# Refining a Minibinder Against a Bacillaceae Spore Coat Protein

The target was a spore coat protein from the Bacillaceae, or possibly one domain of it. Its binding site combined a helix bearing hydrophobic and acidic side chains with the edge of a β-strand.

Target sequence: MSNYNSSVSKSCIYELMATLLKEEEWLEDESSFFTLDKEKSSLPFLLYMNRGNLFVGKGMEEGEGDWLLSSFFTLKTLHADGACATLSVLEPIGIDGCRVASFSEVFSLLETNFCLTVDLTCFCAIQFLPSQLIERPLPDIEPKCK

Starting minibinder, 69 residues: PPIRRYTAEQFRAKLDPDSRDDRLLIRIIDAFKPDLVEVEGDTARFFVRDASGKIVLMIIFILGALKNN

Predicted complex (target, then binder):
């Protein structure tokens, strides 16, 4: 029987998230750009697949098939397996209160009950967004969408 | 806006160790050893490569515009 040292890479994004969780555990009193604790303000992010495409996730809710396609997530749970995470899905809203698709149009990111679980080894890039976007109050203007 | 390019060491020297967000950036730099940091406006991109020179991770931070509101 041969032993071998596998050079199989762990997910770099998993290791990043694990590293940031350790930092959060050492800092008790913080108003932070980044947090992974679901009882605190969360840090929104985008993920890019290994081919470079922006990941669009389908967040699911228990019940009668309600769902949301979005590229905007927060971390809900980092699994102990070294690869997987459960993400909360955010609804991207423009300044006029209408749903938008790209970060350049986002004014507010609304929390939802939709979640998905991903294998973080599928991604090569992560883009962190300011936590102030989460539930950012909309200005008093008339919506352009119905 | 123009893209400014730094080595990780040059960028690390600009960070304030008394700033919590900057301490996290310092920790990321020290743990992952990016070989290039690009700054464009309020966006910083950290490029992490393997031994063959292939990019294996890009970490992007967008801090300035919304943090200053």
């Amino acid at each position: 029987m041969s032993n071998y040292n596998s050079s199989v890479s762990k997910s770099c994004i998993y290791e990043l998230m694990a590293t940031l969780l350790k930092e959060e555990e050492w800092l008790e009193d913080e108003s932070s750009f980044f947090t992974l604790d679901k009882e605190k303000s969360s840090l929104p992010f985008l993920l890019y697949m290994n081919r470079g495409n922006l990941f669009v996730g389908k967040g699911m809710e228990e019940g009668e098939g309600d769902w949301l396609l979005s590229s905007f997530f927060t971390l809900k749970t980092l699994h102990a397996d070294g690869a997987c995470a459960t993400l909360s899905v955010l609804e991207p809203i423009g300044i006029d209160g209408c749903r938008v698709a790209s970060f350049s149009e986002v004014f507010s990111l609304l929390e939802t009950n939709f979640c998905l679980t991903v294998d973080l080894t599928c991604f090569c890039a992560i883009q962190f967004l300011p936590s102030q976007l989460i539930e950012r109050p909309l200005p008093d203007i008339e919506p352009k969408c119905k | 806006p123009p893209i400014r390019r730094y080595t990780a060491e040059q960028f690390r020297a600009k960070l304030d160790p008394d700033s919590r967000d900057d301490r996290l950036l310092i920790r990321i730099i020290d743990a992952f050893k990016p070989d290039l940091v690009e700054v464009e406006g309020d966006t910083a991109r950290f490029f992490v490569r393997d031994a063959s020179g292939k990019i294996v991770l890009m970490i992007i931070f967008i801090l300035g515009a919304l943090k200053n509101n």

Every judgment of binding here came from prediction, with structures and outcomes alike computed rather than measured.

Initially, the binder's fourth strand paired with the target strand through backbone hydrogen bonds from Met58, Ile60 and Ile62 to target Cys124, Ile126 and Phe128. On the binder's second helix, Ile28 and Phe32 rested against target Leu16, while Arg27 formed a salt bridge with target Glu23. Each candidate was made from, and compared with, the best design so far, called the baseline.

## 1. L24I/F32M

In predicted binding, the L24I/F32M candidate was improved. Both positions lay in the second helix. Phe32 had contacted target Glu15 and Leu16, whereas Met32 contacted Cys12 and Leu16, and binder Ala31 now met target Thr19. Ile24 gave up a marginal contact with target Leu20. Flexible methionine may have fitted the nonpolar patch better, although neither replacement was tested alone. Both entered the baseline.

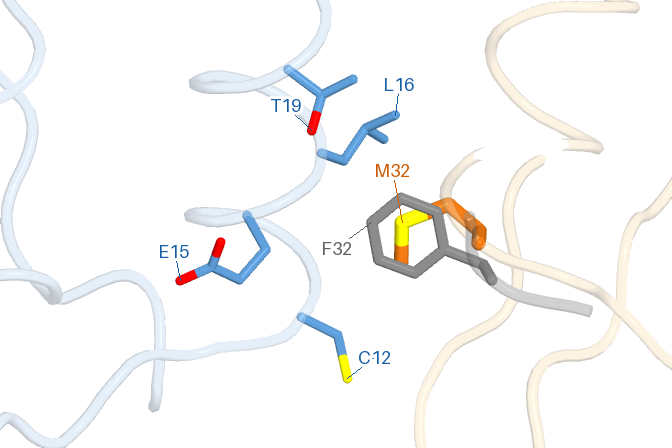
F32M, with the old side chain in gray, the new in orange, and target Cys12, Glu15, Leu16 and Thr19 in blue. Dashes in these pictures mark polar contacts in a single prediction; the text follows the consensus of the predictions, so the two can differ.

## 2. M32L/L57F

Given M32L/L57F, binding was expected to be greatly diminished. Leu32 kept target Leu16 but lost Cys12. On the fourth strand, Leu57 had nestled among target Cys12, Ile13 and Ala125, whereas Phe57 touched Cys12 and Cys124. Binder Met58 also lost its backbone bond to target Cys124, suggesting that the larger ring disturbed strand pairing. The pair was discarded.

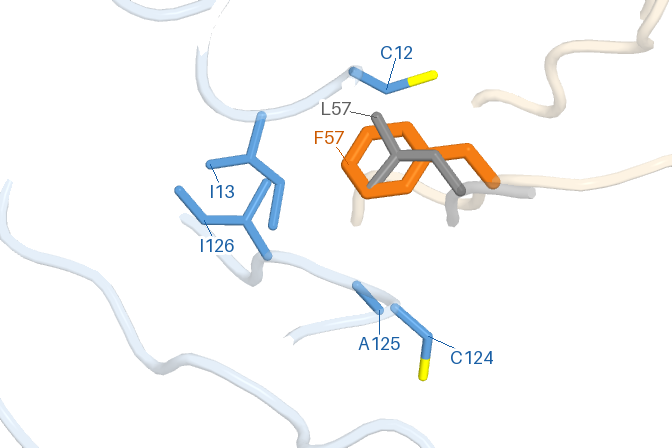
L57F beside target Cys12, Ile13, Cys124 and Ala125.

## 3. L57Y

The binder was changed by L57Y, and severe predicted impairment followed. The candidate could not be placed reliably on the target, so its contacts were uncertain. Plausibly, the space between the target's helix and strand was too tight for an aromatic ring. Leu57 stayed.

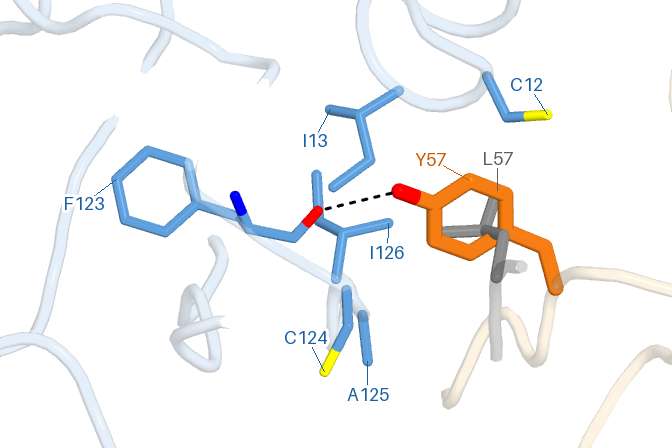
L57Y with target Cys12, Ile13 and Phe123 through Ile126.

## 4. A31G/L57I/F61R

Incorporating A31G/L57I/F61R reduced predicted affinity sharply, and no dependable binding arrangement emerged. Ala31 had touched target Thr19, Leu57 the patch around target Ile13, and Phe61 target Phe128. Glycine tends to loosen helices, isoleucine branches nearer the backbone than leucine, and arginine adds charge, so any could have contributed. None was retained.

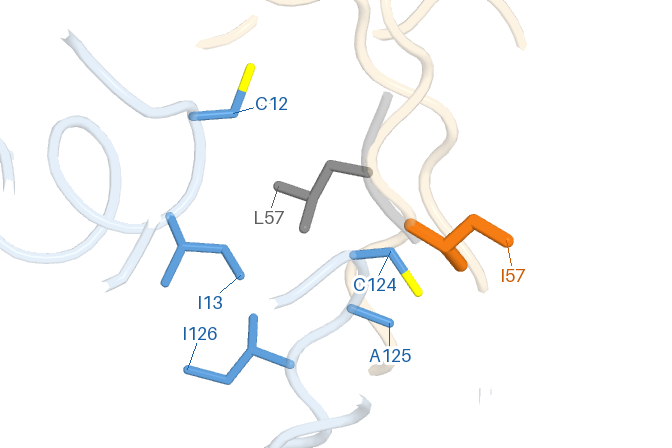
L57I with target Cys12, Ile13 and Cys124 through Ile126.

## 5. M58E

The M58E candidate was modelled as a stronger binder than the baseline. Glu58 preserved the backbone bonds to target Cys124 and Ile126 but gave up methionine's contact with Ala125. Farther along the strand, binder Ile62 gained target Phe103. A hydrophobic side chain thus appeared unnecessary at position 58, though the local contacts did not explain the gain. Glu58 was carried forward.

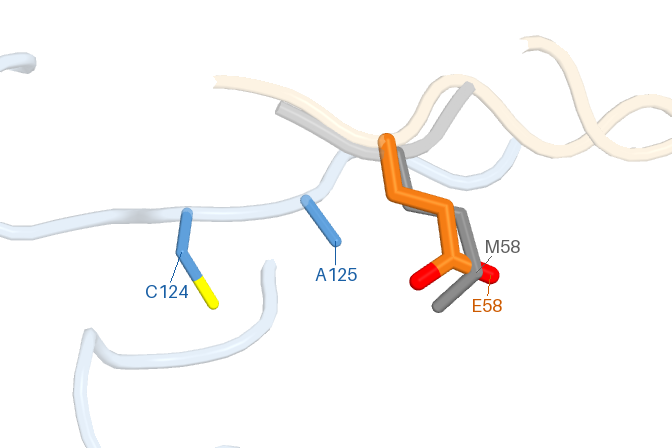
M58E next to target Cys124 and Ala125.

## 6. F61E

For F61E, the computed verdict was a large loss. Phe61 had lain against target Phe128, which glutamate scarcely reached, and a new contact between binder Ile60 and target Tyr48 did not compensate. A carboxylate was probably a poor partner for the nonpolar ring, and the baseline stood.

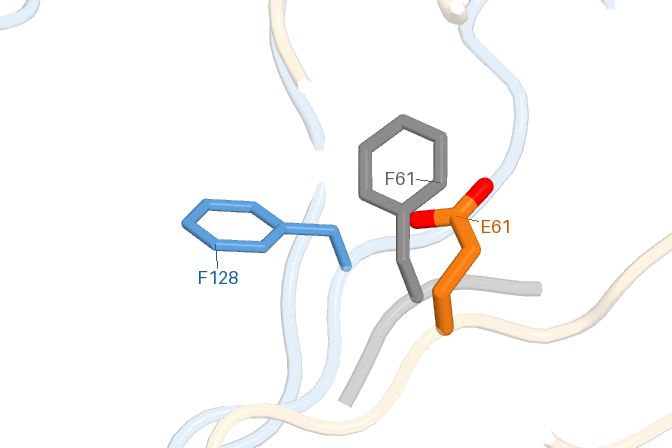
F61E opposite target Phe128.

## 7. E40Q/I60Y

In modelled binding, the E40Q/I60Y candidate was impaired. Position 40, in the second strand, made no lasting target contact in either form. Tyr60 kept isoleucine's backbone bonds and its contact with target Gln127, adding Tyr48 and Ala125. This broader contact left the decline unexplained, and both replacements were dropped.

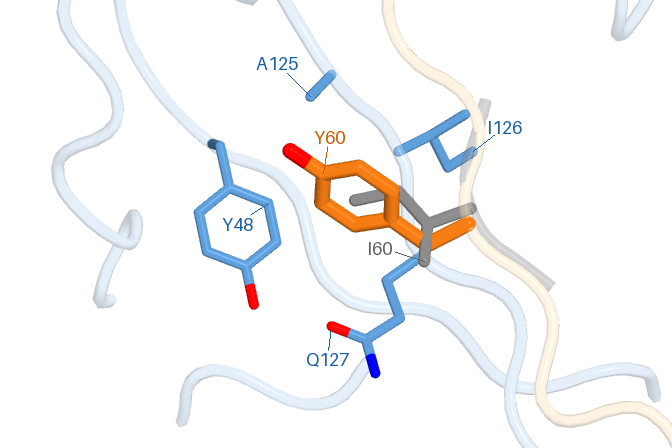
I60Y among target Tyr48, Ala125, Ile126 and Gln127.

## 8. F61W

Given F61W, the model expected improved binding. Trp61 retained target Phe128 and also reached Leu43, suggesting that the larger ring bridged the two hydrophobic residues. Elsewhere, binder Asp21 gained a hydrogen bond to the backbone of target Ser131, while binder Leu57 and Ile60 picked up target Ala125 and Tyr48, respectively. This candidate became the baseline.

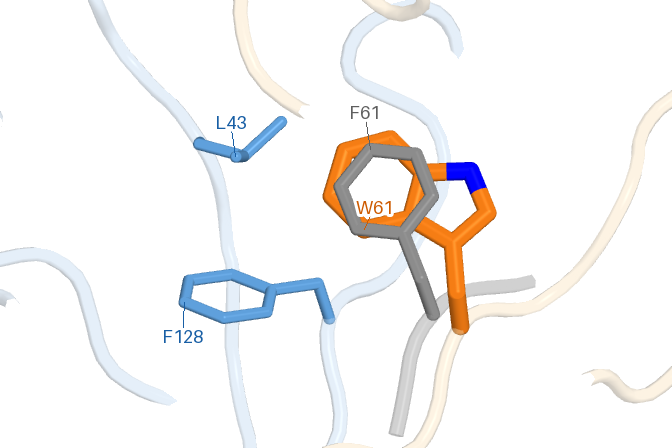
F61W with target Leu43 and Phe128.

## 9. R20F/I28M/E58V

The change R20F/I28M/E58V brought marked impairment in predicted binding. In the second helix, Arg20 had hydrogen-bonded to the backbone of target Lys40, whereas Phe20 lay against Ser41 and Ser131. Met28 and Val58 kept their predecessors' contacts, but binder Ile62 lost target Pro130. Trading a hydrogen bond for a nonpolar ring among serines may have been costly, though that effect was not isolated. The baseline was kept.

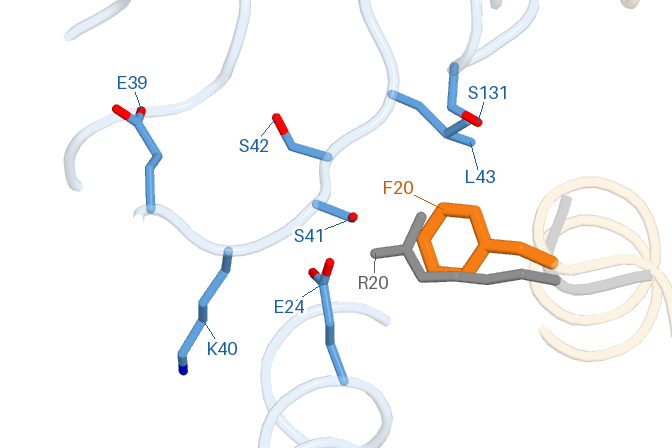
R20F near target Glu24, Lys40, Ser41 and Ser131.

## 10. D21E/I62R

Incorporating D21E/I62R lowered predicted affinity. Asp21 had hydrogen-bonded to target Ser131, but the longer Glu21 only brushed Gln132. Arg62 kept target Phe103 while losing Pro130, now touched by binder Leu66, and the backbone bond to target Phe128. Either loss of hydrogen bonding could have mattered, and neither replacement was adopted.

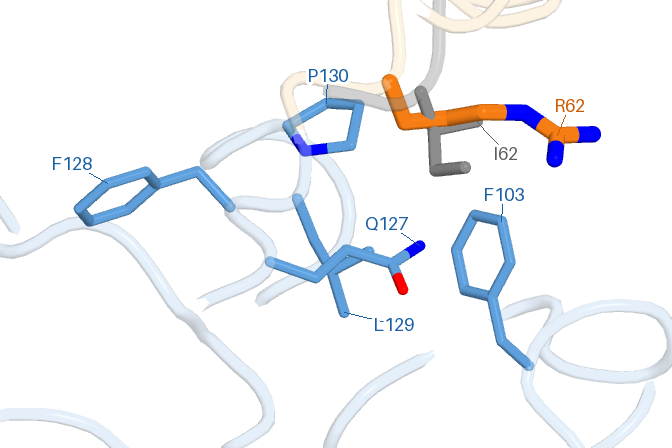
I62R with target Phe103 and Gln127 through Pro130.

## 11. Q10E/D22E/I26K

The Q10E/D22E/I26K candidate was predicted to bind more strongly than the baseline. These positions, in the first and second helices, had no persistent target contact before or after, so contacts offered no explanation. Glutamate and lysine suit exposed helices and may have stabilized the binder's fold. All three were carried forward.

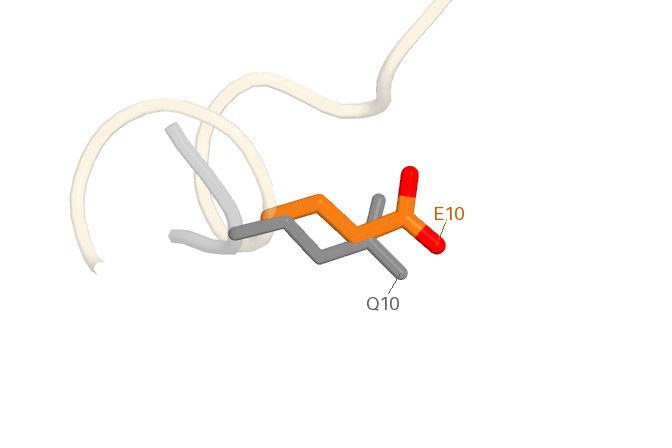
Q10E, with no target residue near enough to be drawn.

## 12. I28F

For I28F, the predicted verdict was a heavy loss. From the second helix, Ile28 had touched Leu16 and Leu20 on the target helix and Phe128 on the target strand. Phe28 kept only Leu16. Although binder Ile24 gained target Leu20, binder Met32, Leu57 and Ile60 each lost a partner, as if the ring had wedged the surfaces apart. Ile28 stayed.

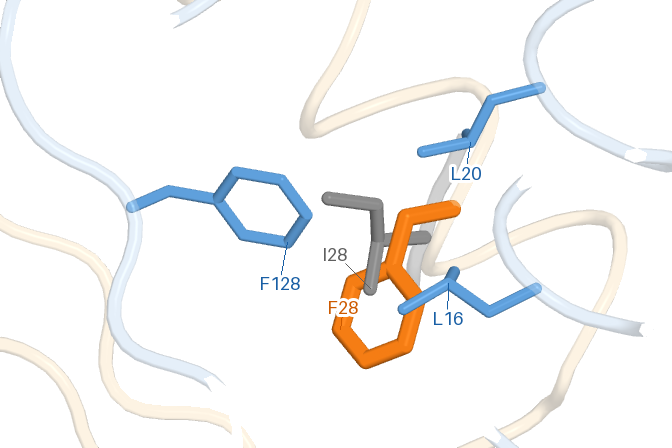
I28F among target Leu16, Leu20 and Phe128.

## 13. E58A/I59A

In computed binding, the E58A/I59A candidate was severely impaired. Ala58 lost the backbone bond to target Cys124, and Ala59 merely grazed target Phe128, against which isoleucine had rested. Binder Met32 and Val56 left target Cys12, and binder Arg27 shifted its packing from target Glu23 to Leu27. The small side chains probably left the strand poorly supported, and both were rejected.

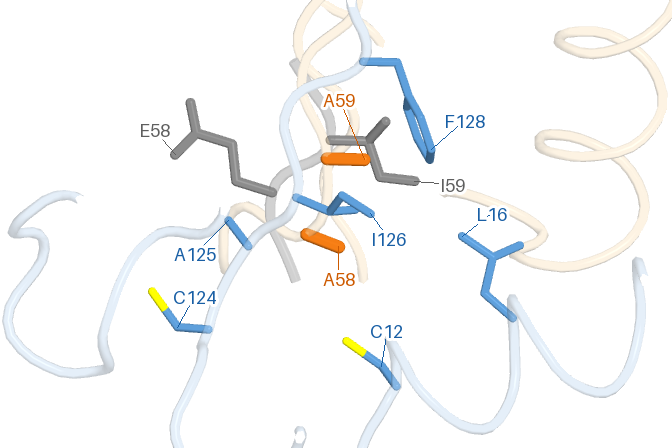
E58A/I59A with target Cys12, Leu16, Cys124, Ile126 and Phe128.

## 14. W61V/L66I/N68Y

Given W61V/L66I/N68Y, expected binding was much diminished. Val61 retained target Phe128 but fell short of Leu43. In the binder's terminal loop, Ile66 lost leucine's contact with target Leu133, and position 68 remained unengaged. Reduced hydrophobic coverage was a likely cause, and the baseline was unchanged.

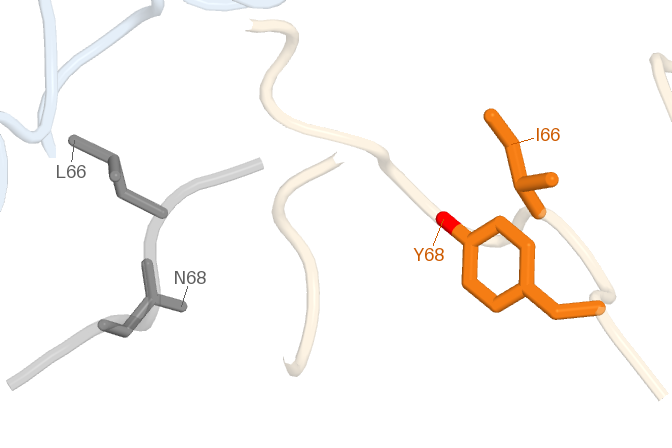
L66I/N68Y, with the old binder laid onto the new pose and no target residue close enough to draw.

## 15. E22Y/L57I/W61P

The binder was changed by E22Y/L57I/W61P, and predicted impairment followed. It bound in a different arrangement, with Ile57 taking over the backbone bonds to target Cys124 and Ile126. Pro61 met target Phe33 and Phe34 instead of Leu43 and Phe128, while position 22 stayed unengaged. Proline lacks an amide hydrogen and distorts strands, which may have shifted the pairing. The candidate was set aside.

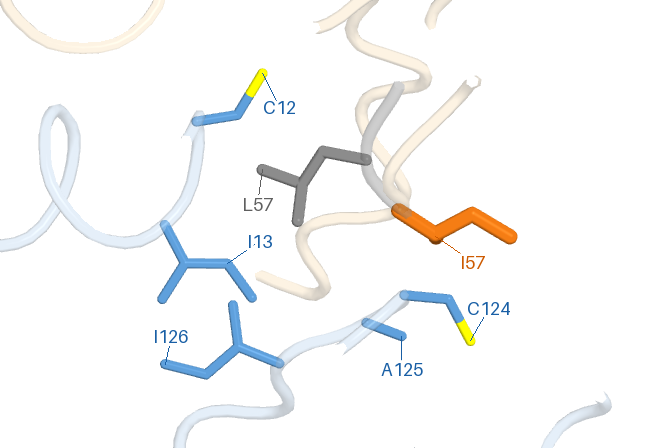
L57I alongside target Cys12, Ile13, Cys124 and Ile126.

## 16. I59K/I60V

Incorporating I59K/I60V cut predicted affinity steeply. Lys59 lost target Phe128 and only skimmed Ile126. Val60 lost the backbone bonds and the contacts with target Tyr48 and Gln127, and binder Met32 and Leu57 withdrew from target Cys12. Since valine normally suits strands, a charge facing the hydrophobic interface seemed the likelier cause, though it was not tested separately. Both isoleucines stayed.

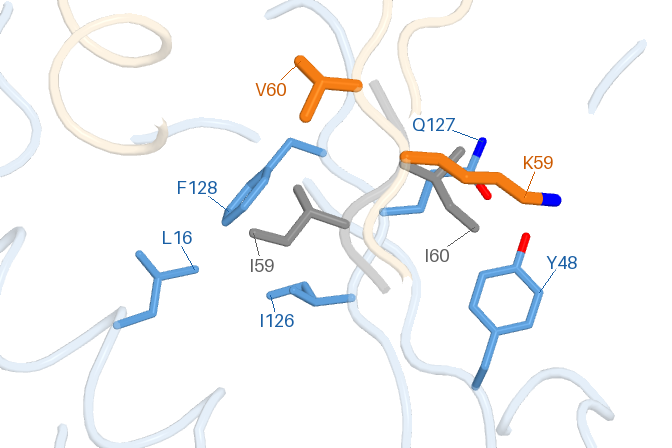
I59K/I60V with target Leu16, Tyr48 and Ile126 through Phe128.

## 17. D21E/I60L/G64Q

The D21E/I60L/G64Q candidate was modelled as a weaker binder than the baseline. Here Glu21 preserved the hydrogen bonds to target Ser131, and loop position 64 had no stable contact either way. Leu60 kept its backbone bonds but lost target Tyr48, while binder Ile62 lost its backbone bond to target Phe128. Fraying at the strand's end may have been responsible, and nothing was carried forward.

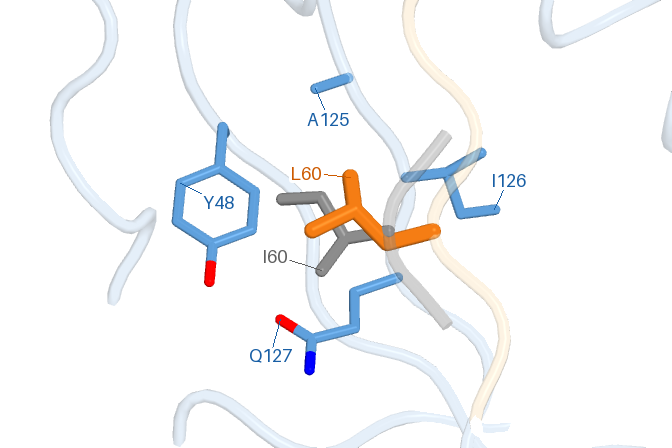
I60L beside target Tyr48, Ala125, Ile126 and Gln127.

## 18. L66M/N68K

For L66M/N68K, the computed verdict was roughly neutral. Met66 kept target Leu133 and added Gln132 and Arg136, while position 68 still had no regular partner. Extra contact from this loop apparently offered little, and the baseline was retained.

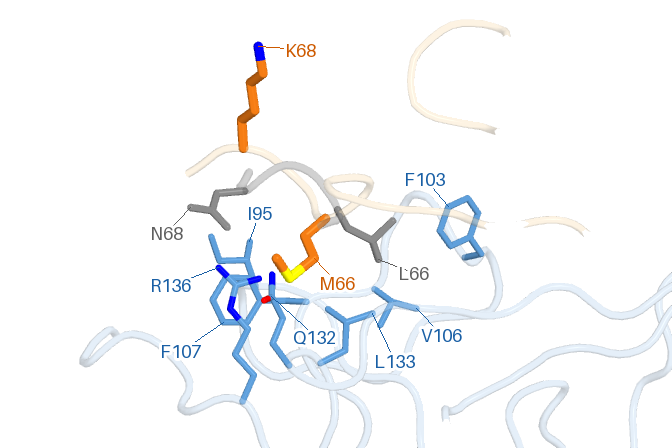
L66M/N68K near target Phe103, Phe107, Gln132, Leu133 and Arg136.

## The resulting design

The best design was candidate 11, which carried Q10E/D22E/L24I/I26K/F32M/M58E/F61W. It was predicted to bind far better than the starting minibinder, with a confidently modelled interface.

Final sequence: PPIRRYTAEEFRAKLDPDSRDERILKRIIDAMKPDLVEVEGDTARFFVRDASGKIVLEIIWILGALKNN

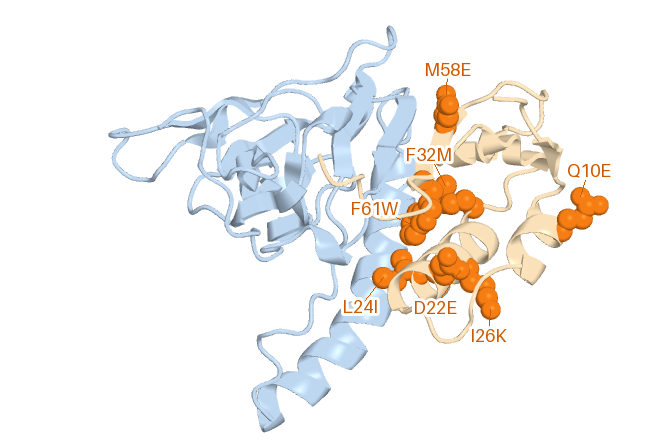
The final complex, with the target in pale blue, the binder in pale orange, and side chains differing from the start as orange spheres.

## What the target wanted

The predictions favored a binder strand paired to target Cys124, Ile126 and Phe128 through the backbone of positions 58, 60 and 62. Glutamate served well at 58, while the best designs kept leucine at 57 and isoleucine at 59, 60 and 62. Position 61 favored a large aromatic side chain, with tryptophan spanning target Leu43 and Phe128.

On the binder's second helix, the favored design placed nonaromatic hydrophobic residues, Ile28 and Met32, against the target helix. Polar contacts flanked them, from binder Arg27 to target Glu23 and Glu24 and from binder Asp21 to target Ser131.

The clearest things to avoid were aromatic rings at binder positions 28 and 57 and glutamate at 61. Combined replacements also cautioned against a small or charged residue at 59, proline within the strand, and the loss of backbone pairing.